Q: The target is a YCII-related domain-containing protein from Actinomycetota: MAKYLIYFNQQWVGEHSQEWFLSRVAPSMAVIDAMKEAGVYVFAGGLEEGGPVFAADATSGTVRITDGPFAETAEHLGGFTVIDVPDLETAKMWAGRQAEGCGWPQELRLFGPEPDLGD

The starting binder is: PNYTKEDNPIFWMIARMAFRRMGKLFKPKPGIDPENISDEQMDEVFSLLGYLDENGKTPEEIAETLKKVYFQ

Structure prediction before any mutation:
Amino acid sequence: MAKYLIYFNQQWVGEHSQEWFLSRVAPSMAVIDAMKEAGVYVFAGGLEEGGPVFAADATSGTVRITDGPFAETAEHLGGFTVIDVPDLETAKMWAGRQAEGCGWPQELRLFGPEPDLGD
Amino acid sequence: PNYTKEDNPIFWMIARMAFRRMGKLFKPKPGIDPENISDEQMDEVFSLLGYLDENGKTPEEIAETLKKVYFQ
């Protein structure tokens, strides 16, 4: 079993009518319900479109909090789903279903190994 | 069936995006602020959406119902 992140950036959503967004309701819910039924769902979150962003950086030796994203980039995380699955092939299948349900692209990334805290 | 943010957080966000776009098109009823809707009020919108969908309403019918309930 390994954990994967299925995520999208806000900019991948695209421009659509309110009716189009409403049409994504049932398909996206069905994917999450299927993940829960299959026992692979861990957690999901949607991030506020246009919500405030802050950067925190202490690499200089002092904590600095600044408005806006740390990097000059046009893309921001929009939402994500964490799944726990037997293999990469299963993870890819769920990422595909998530992309179909939402109606915009998703990316799939493997979580790093869980830290050994046997200290 | 009652739906909350925790039931499908990604779709809750999608529904919120749709509702905010409706607020750019239509005048909200008193007490409704689509730009600053509370999570609690948005759960109510989300629950209505789920109910209408489960009862076979089309996206167009759902949008019309939301307009009647929340907008002038």
């Amino acid at each position: 079993m390994a954990k994967y992140l299925i995520y999208f950036n806000q900019q991948w959503v695209g421009e659509h009518s309110q009716e189009w967004f409403l049409s994504r309701v049932a398909p996206s819910m069905a994917v999450i319900d299927a993940m829960k039924e299959a026992g692979v769902y861990v957690f999901a979150g949607g991030l506020e479109e246009g919500g405030p962003v802050f950067a925190a950086d202490a690499t200089s030796g002092t904590v600095r909090i600044t408005d806006g994203p740390f990097a000059e980039t046009a893309e921001h995380l929009g939402g994500f789903t964490v799944i726990d699955v037997p293999d990469l092939e299963t993870a890819k299948m769920w990422a595909g279903r998530q992309a179909e349900g939402c109606g915009w692209p998703q990316e799939l990334r493997l979580f790093g190994p869980e830290p050994d805290l046997g200290d | 069936p009652n739906y909350t943010k925790e039931d499908n957080p990604i779709f809750w966000m999608i529904a919120r995006m749709a509702f905010r776009r409706m607020g750019k098109l239509f005048k909200p009823k008193p007490g409704i602020d689509p730009e600053n809707i509370s999570d609690e009020q948005m759960d109510e919108v989300f629950s209505l959406l789920g109910y209408l969908d489960e009862n076979g309403k089309t996206p167009e019918e759902i949008a019309e119902t939301l307009k009647k309930v929340y907008f002038q």

A: All structures and binding effects described here are computed predictions, not laboratory measurements.

Q: Round one mutates binder Ile10 to Pro and Asp53 to Ile. Ile10 rests on target Ala44, while Asp53 grazes target Ala26. Would this hurt predicted binding?

A: No, it's expected to help greatly, and this design becomes the incumbent, the basis for further mutations. Pro10 touches target Ile32 and Ala44, and Ile53 covers target Val25 and Ala26. That greasy patch plausibly prefers isoleucine to a carboxylate, though either mutation could be responsible.

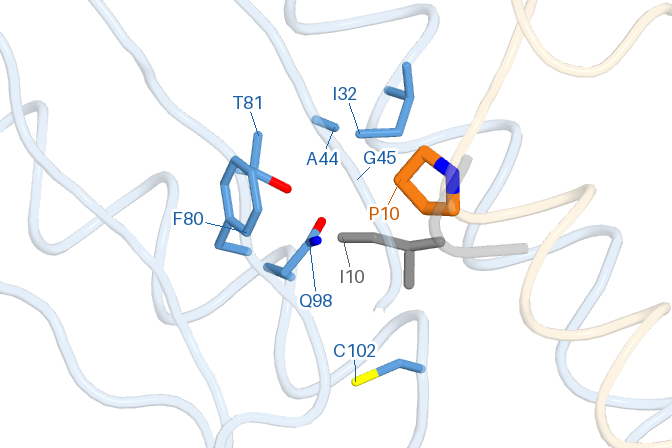
Ile10 to Pro near target Ile32 and Ala44, with the old side chain gray, the new orange and target residues blue. In every panel, a dashed line is a polar contact in that particular model; a bond that most other predictions lack is treated as absent in the text.

Q: Binder Arg20 forms salt bridges with target Glu48 and Glu49, and binder Leu49 meets target Leu22 and Val25. Is the target expected to be held less tightly after Arg20 to Gly and Leu49 to Met?

A: Yes, predicted binding weakens, so the incumbent stays. Gly20 has no lasting contact, and Met49 keeps only target Leu22. Losing the charge pairing probably costs something, and glycine may loosen the helix.

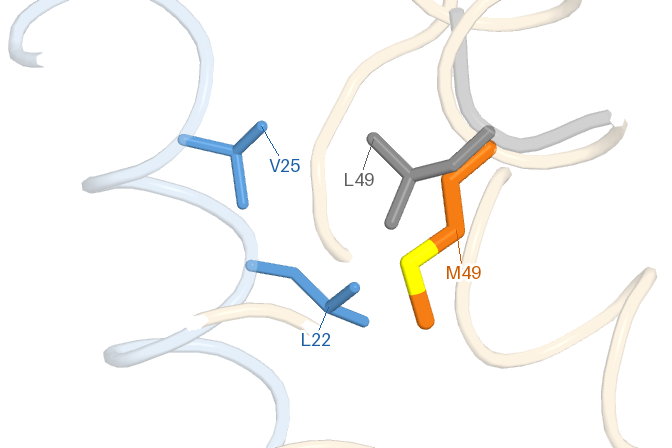
Leu49 to Met beside target Leu22 and Val25.

Q: Does Arg20 to Lys, at those same glutamates, improve the fit when paired with Ala63 to Leu? Ala63, in the binder's third helix, touches target Glu19.

A: No, modelled binding is far worse. Leu63 reaches target Gln18, Glu19 and Leu22, but Lys20 bridges only to target Glu48. Lysine may be unable to span both acids as arginine's broad tip does, or leucine may crowd its site.

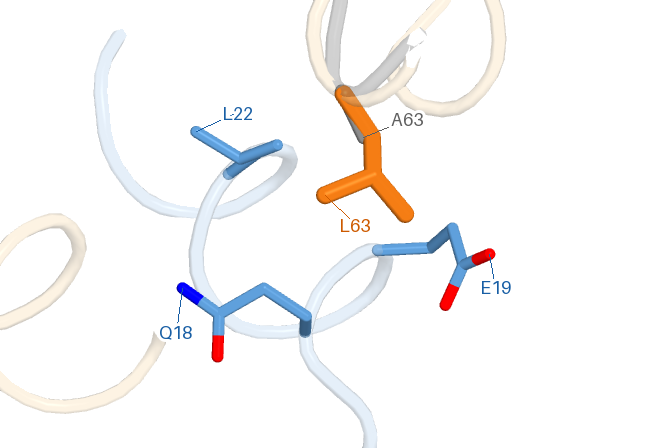
Ala63 to Leu beside target Gln18, Glu19 and Leu22.

Q: In the binder's first helix, Ile14 and Met17 both lie against target Phe21 and Trp104, with Ile14 also on target Arg24 and Val25. Would Ile14 to Leu plus Met17 to Ala hurt?

A: Yes, it's predicted to hurt badly. The binder cannot be placed reliably, so there are no new contacts to interpret. Alanine may be too short to cover those aromatic rings.

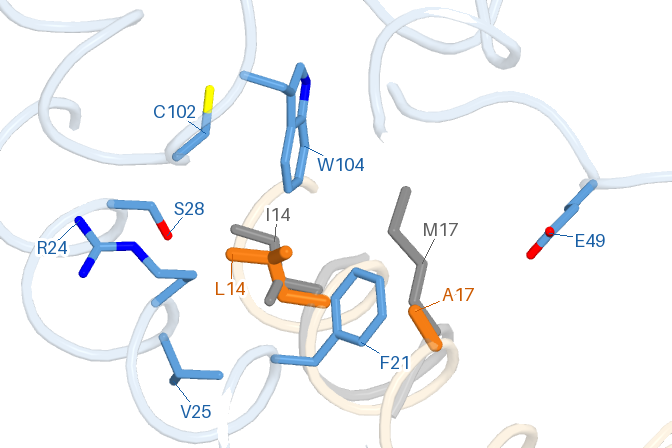
Ile14 to Leu and Met17 to Ala near target Phe21, Val25 and Trp104.

Q: Will the modelled grip loosen after Ala18 to Asn and Met22 to Tyr? Binder Ala18 faces target Leu22, and binder Met22 touches target Gln18.

A: Yes, a much looser grip is expected. Tyr22 keeps target Gln18, while Asn18 trades target Leu22 for Gln18 and Phe21. Binder Ile14 also loses target Arg24 and Val25, suggesting that the added bulk disturbs how the helix sits.

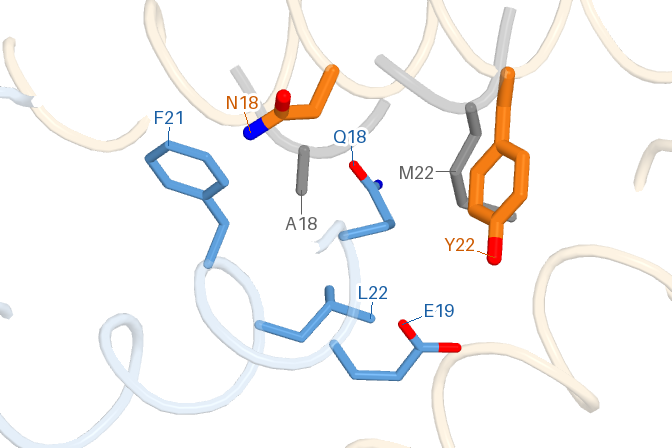
Ala18 to Asn and Met22 to Tyr near target Gln18, Phe21 and Leu22.

Q: Does Ile14 to Leu, by the target's aromatic rings, improve the fit alongside Glu35 to Asn? Glu35 sits in a binder loop with no stable target contact.

A: No, predicted binding is about the same, and the incumbent stays. Leu14 keeps isoleucine's partners, and Asn35 gains none. Since leucine seems tolerated, Met17 to Ala is the likelier culprit in round four.

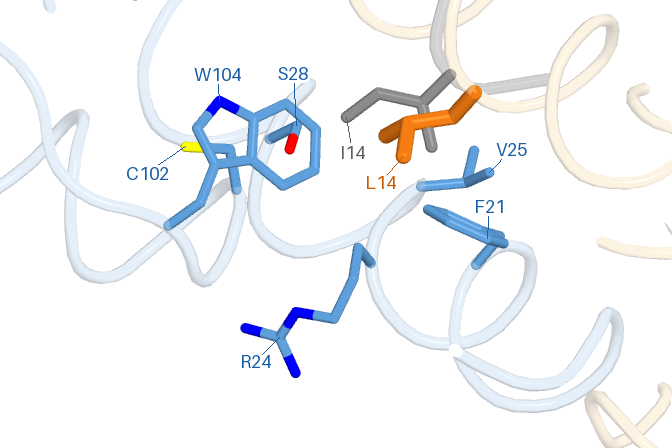
Ile14 to Leu among target Phe21, Arg24, Val25 and Trp104.

Q: Would Leu49 to Ile and Gly50 to Met, in the binder's second helix, hurt? Leu49 touches target Leu22 and Val25, while Gly50 has no regular partner.

A: No, they're predicted to help a great deal, and this becomes the incumbent. Ile49 keeps target Leu22, and Met50 reaches target Met29, perhaps filling space that glycine leaves empty. Elsewhere, binder Asp7 swaps a hydrogen bond with target Lys36 for one with Tyr41, and binder Asn8 pairs its backbone with that of target Ala44. Neither mutation can take sole credit.

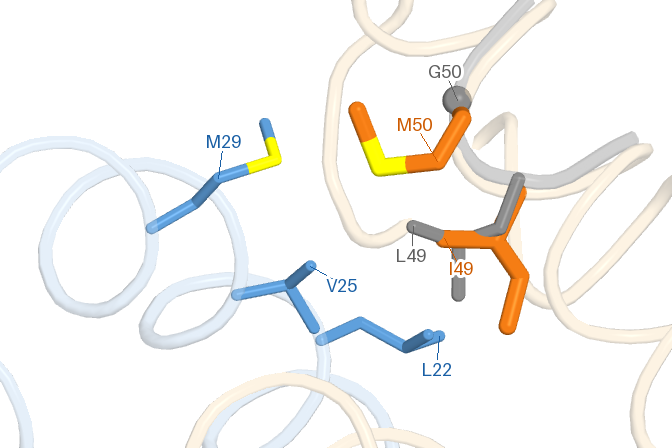
Leu49 to Ile and Gly50 to Met beside target Leu22, Val25 and Met29.

Q: Binder Pro59 sits on target Glu19, Leu22 and Ser23, and binder Leu66 shares that leucine. Will predicted binding be weaker after Pro59 to His and Leu66 to Ile?

A: Yes, it's computed to be weaker. His59 retains proline's partners, but Ile66 loses its hold, and binder Ala63 leaves target Glu19. The third helix probably fits less snugly.

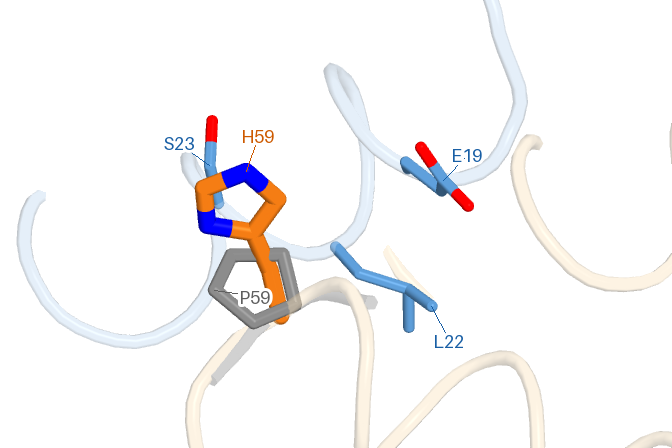
Pro59 to His beside target Glu19, Leu22 and Ser23.

Q: Does Pro59 to Trp at that site, together with Ala15 to Phe, improve complementarity? Binder Ala15 only brushes target Val25.

A: No, predicted binding worsens sharply, and no dependable bound arrangement emerges. Large rings may overfill these spaces, but there are no contacts to confirm it.

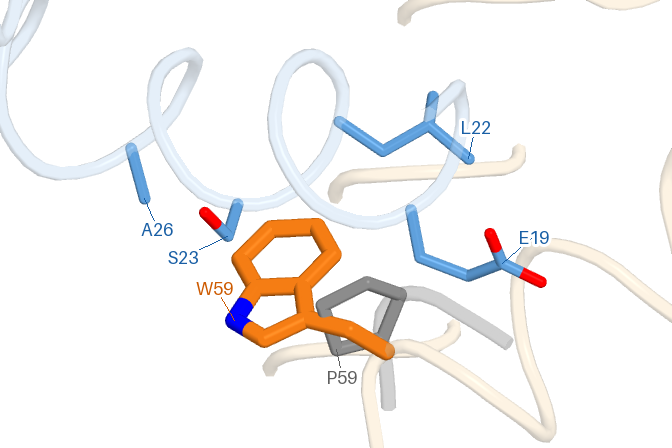
Pro59 to Trp near target Glu19, Leu22, Ser23 and Ala26.

Q: Would Ala18 to Gln with Pro59 to Asn hurt? Binder Ala18 now touches target Gln18 and Leu22, and Pro59 has its usual partners.

A: Yes, it's predicted to hurt severely. Asn59 keeps those partners, but the binder's new Gln18 moves onto target Phe21, and the whole binder shifts. As in round five, binder position 18 seems short of room.

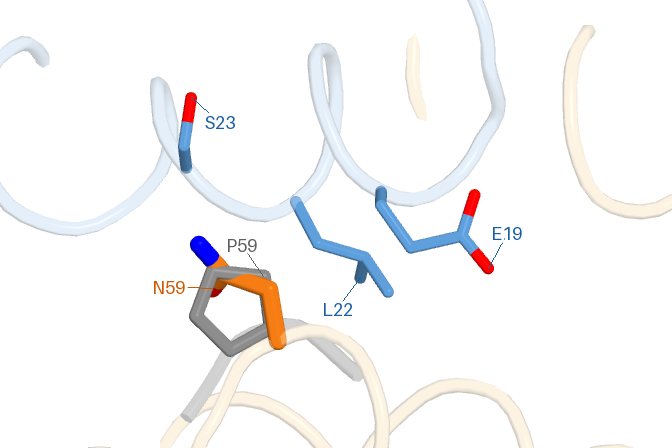
Pro59 to Asn beside target Glu19, Leu22 and Ser23.

Q: Is the target predicted to be bound less tightly after Asp7 to Glu, Ala18 to Ile and Pro59 to Val? Binder Asp7 contacts target Tyr41 and Phe43, and the other two share target Leu22.

A: Yes, the predicted hold is far weaker. Glu7 merely skims target Lys36, Ile18 meets target Phe21 and Leu22, and Val59 preserves proline's contacts. Size, more than polarity, may be the trouble at 18, although the lost hydrogen bond at 7 could also matter.

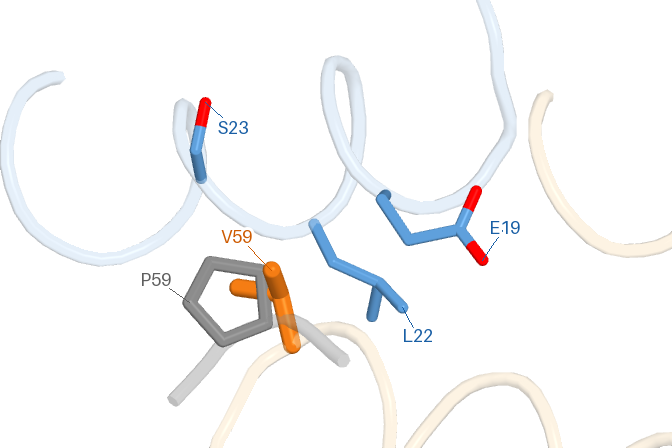
Pro59 to Val beside target Glu19, Leu22 and Ser23.

Q: Binder Ile14 nestles among target Phe21, Arg24, Val25, Cys102 and Trp104. Binder Arg20 pairs with target Glu48 and hydrogen-bonds to the backbone of Glu49. Do Ile14 to Phe and Arg20 to Tyr improve the fit?

A: No, expected binding is much worse. Phe14 gains target Ser28 but loses Phe21 and Val25. Tyr20 lies on target Glu49 and Gly50, without a salt bridge. Both altered shape and lost charge may contribute.

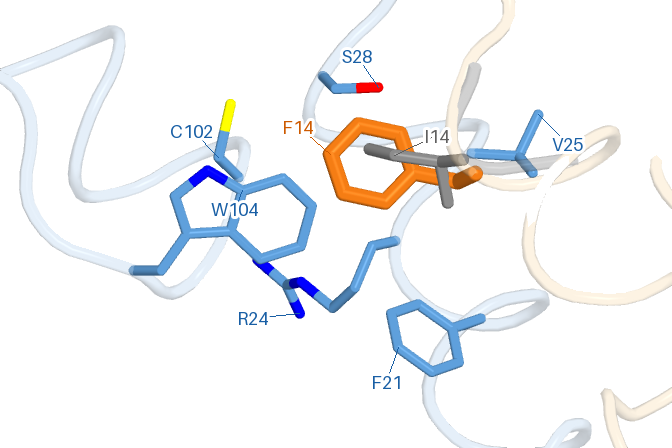
Ile14 to Phe among target Phe21, Val25, Ser28 and Trp104.

Q: Would Ile14 to Leu and Arg20 to Lys at those same sites hurt, along with Asn2 to Val? Binder Asn2 makes no consistent contact.

A: Yes, a large loss is predicted. Val2 stays unengaged, Leu14 retains only target Trp104, and Lys20 holds target Glu48 but not Glu49. Given leucine's tolerance in round six, suspicion falls mainly on lysine.

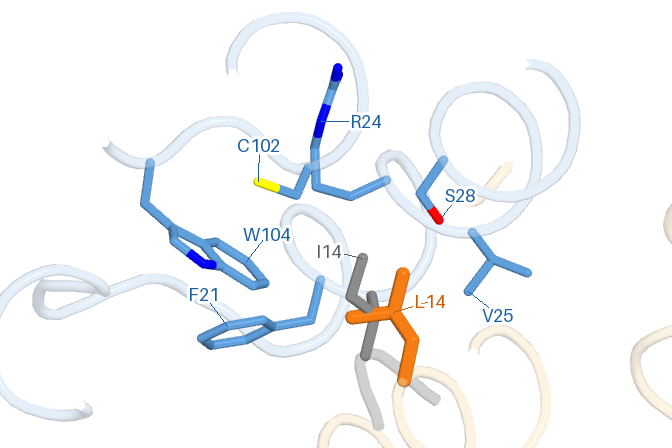
Ile14 to Leu near target Phe21, Cys102 and Trp104.

Q: Binder Pro10 touches target Ile32. Binder Phe11 covers target Val25, Ser28, Met29 and Ile32, while binder Glu60 grazes target Glu19. Will computed binding weaken after Pro10 to Ile, Phe11 to Pro and Glu60 to Leu?

A: No, it's predicted to tighten, making this the incumbent. Ile10 touches target Ile32 and Ala44, Pro11 meets target Val25 and Met29, and Leu60 rests on target Glu19. Binder Asp7 returns from target Tyr41 to Lys36. Removing Glu60 may ease repulsion between acids, and proline is often comfortable in a helix's first turn, but the contributions can't be separated.

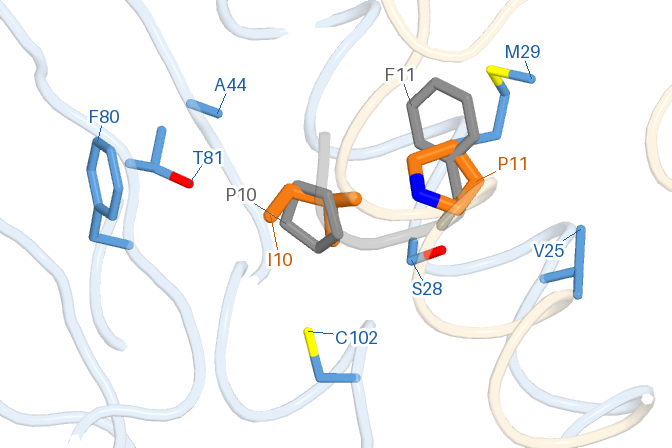
Pro10 to Ile and Phe11 to Pro near target Val25, Met29 and Ala44.

Q: Starting from those contacts, with Ile14 still by the target's aromatic rings, do Ile10 to Phe, Pro11 to Gly and Ile14 to Leu improve complementarity?

A: No, modelled binding hardly changes, so the incumbent stays. Phe10 adds target Phe8, Phe80, Gln98 and Cys102, Gly11 makes only glancing contact, and Leu14 exchanges target Cys102 for Ser28. Gains at 10 may offset losses at 11.

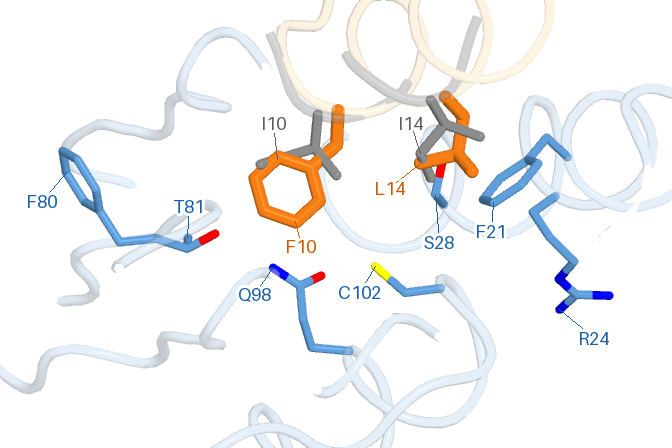
Ile10 to Phe and Ile14 to Leu near target Phe21, Phe80, Gln98 and Cys102.

Q: Would Met13 to Trp and Pro59 to Ile hurt? Binder Met13 touches target Phe8 and Gly46, and Pro59 now meets target Glu19 and Ser23.

A: No, no real effect is predicted, and the incumbent stays. Trp13 adds target Gln10, Val13 and Trp104, plus a hydrogen bond to the backbone of target Leu47. Ile59 adds target Leu22. However, binder Ile10 loses target Ile32 and Ala44, perhaps cancelling the benefit.

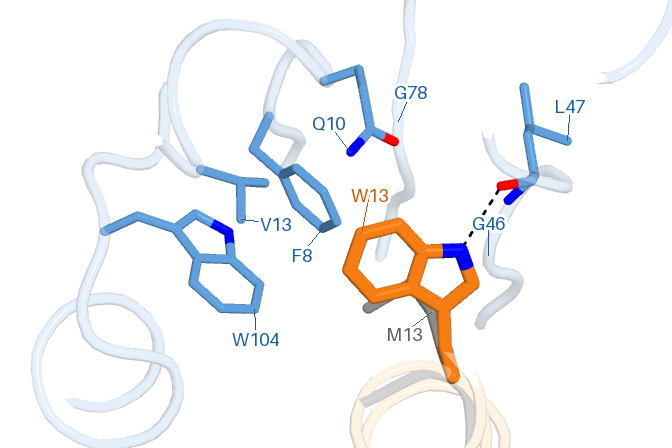
Met13 to Trp near target Phe8, Gly46, Leu47 and Trp104.

Q: Which design is best overall?

A: The one from round fourteen, predicted to bind far better than the start. It carries Phe11 to Pro, Leu49 to Ile, Gly50 to Met, Asp53 to Ile and Glu60 to Leu: PNYTKEDNPIPWMIARMAFRRMGKLFKPKPGIDPENISDEQMDEVFSLIMYLIENGKTPLEIAETLKKVYFQ

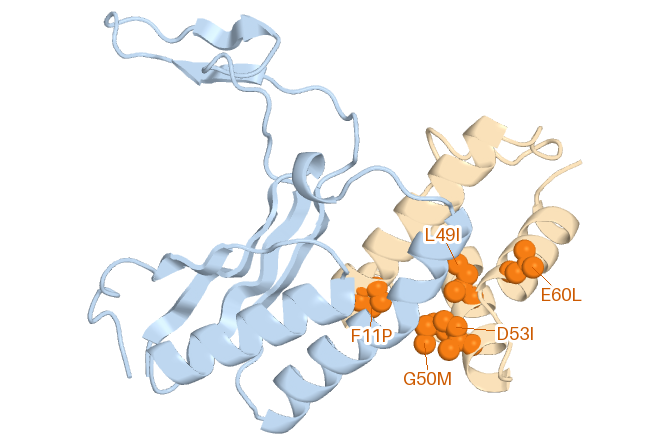
The final complex, with the target pale blue, the binder pale orange and side chains that differ from the start as orange spheres.

Q: What does this target want from a binder?

A: The predictions favor a first helix with a hydrophobic face and a positively charged edge. That means isoleucine or possibly leucine at 14 and methionine at 17 against target Phe21 and Trp104, a small alanine at 18 against target Leu22, and arginine at 20 for target Glu48 and Glu49. They also favor nonpolar side chains at binder positions 49, 50 and 53 over target Leu22, Val25, Ala26 and Met29, with leucines at binder positions 60 and 66. Binder positions 10, 11 and 13 appear more accommodating, though extra contacts there need not improve predicted binding.

They argue against enlarging the binder's Ala15 or Ala18, shortening its Met17 or replacing its Arg20, and no design replacing its Pro59 comes out ahead. Because the mutations come in groups, each preference remains an inference.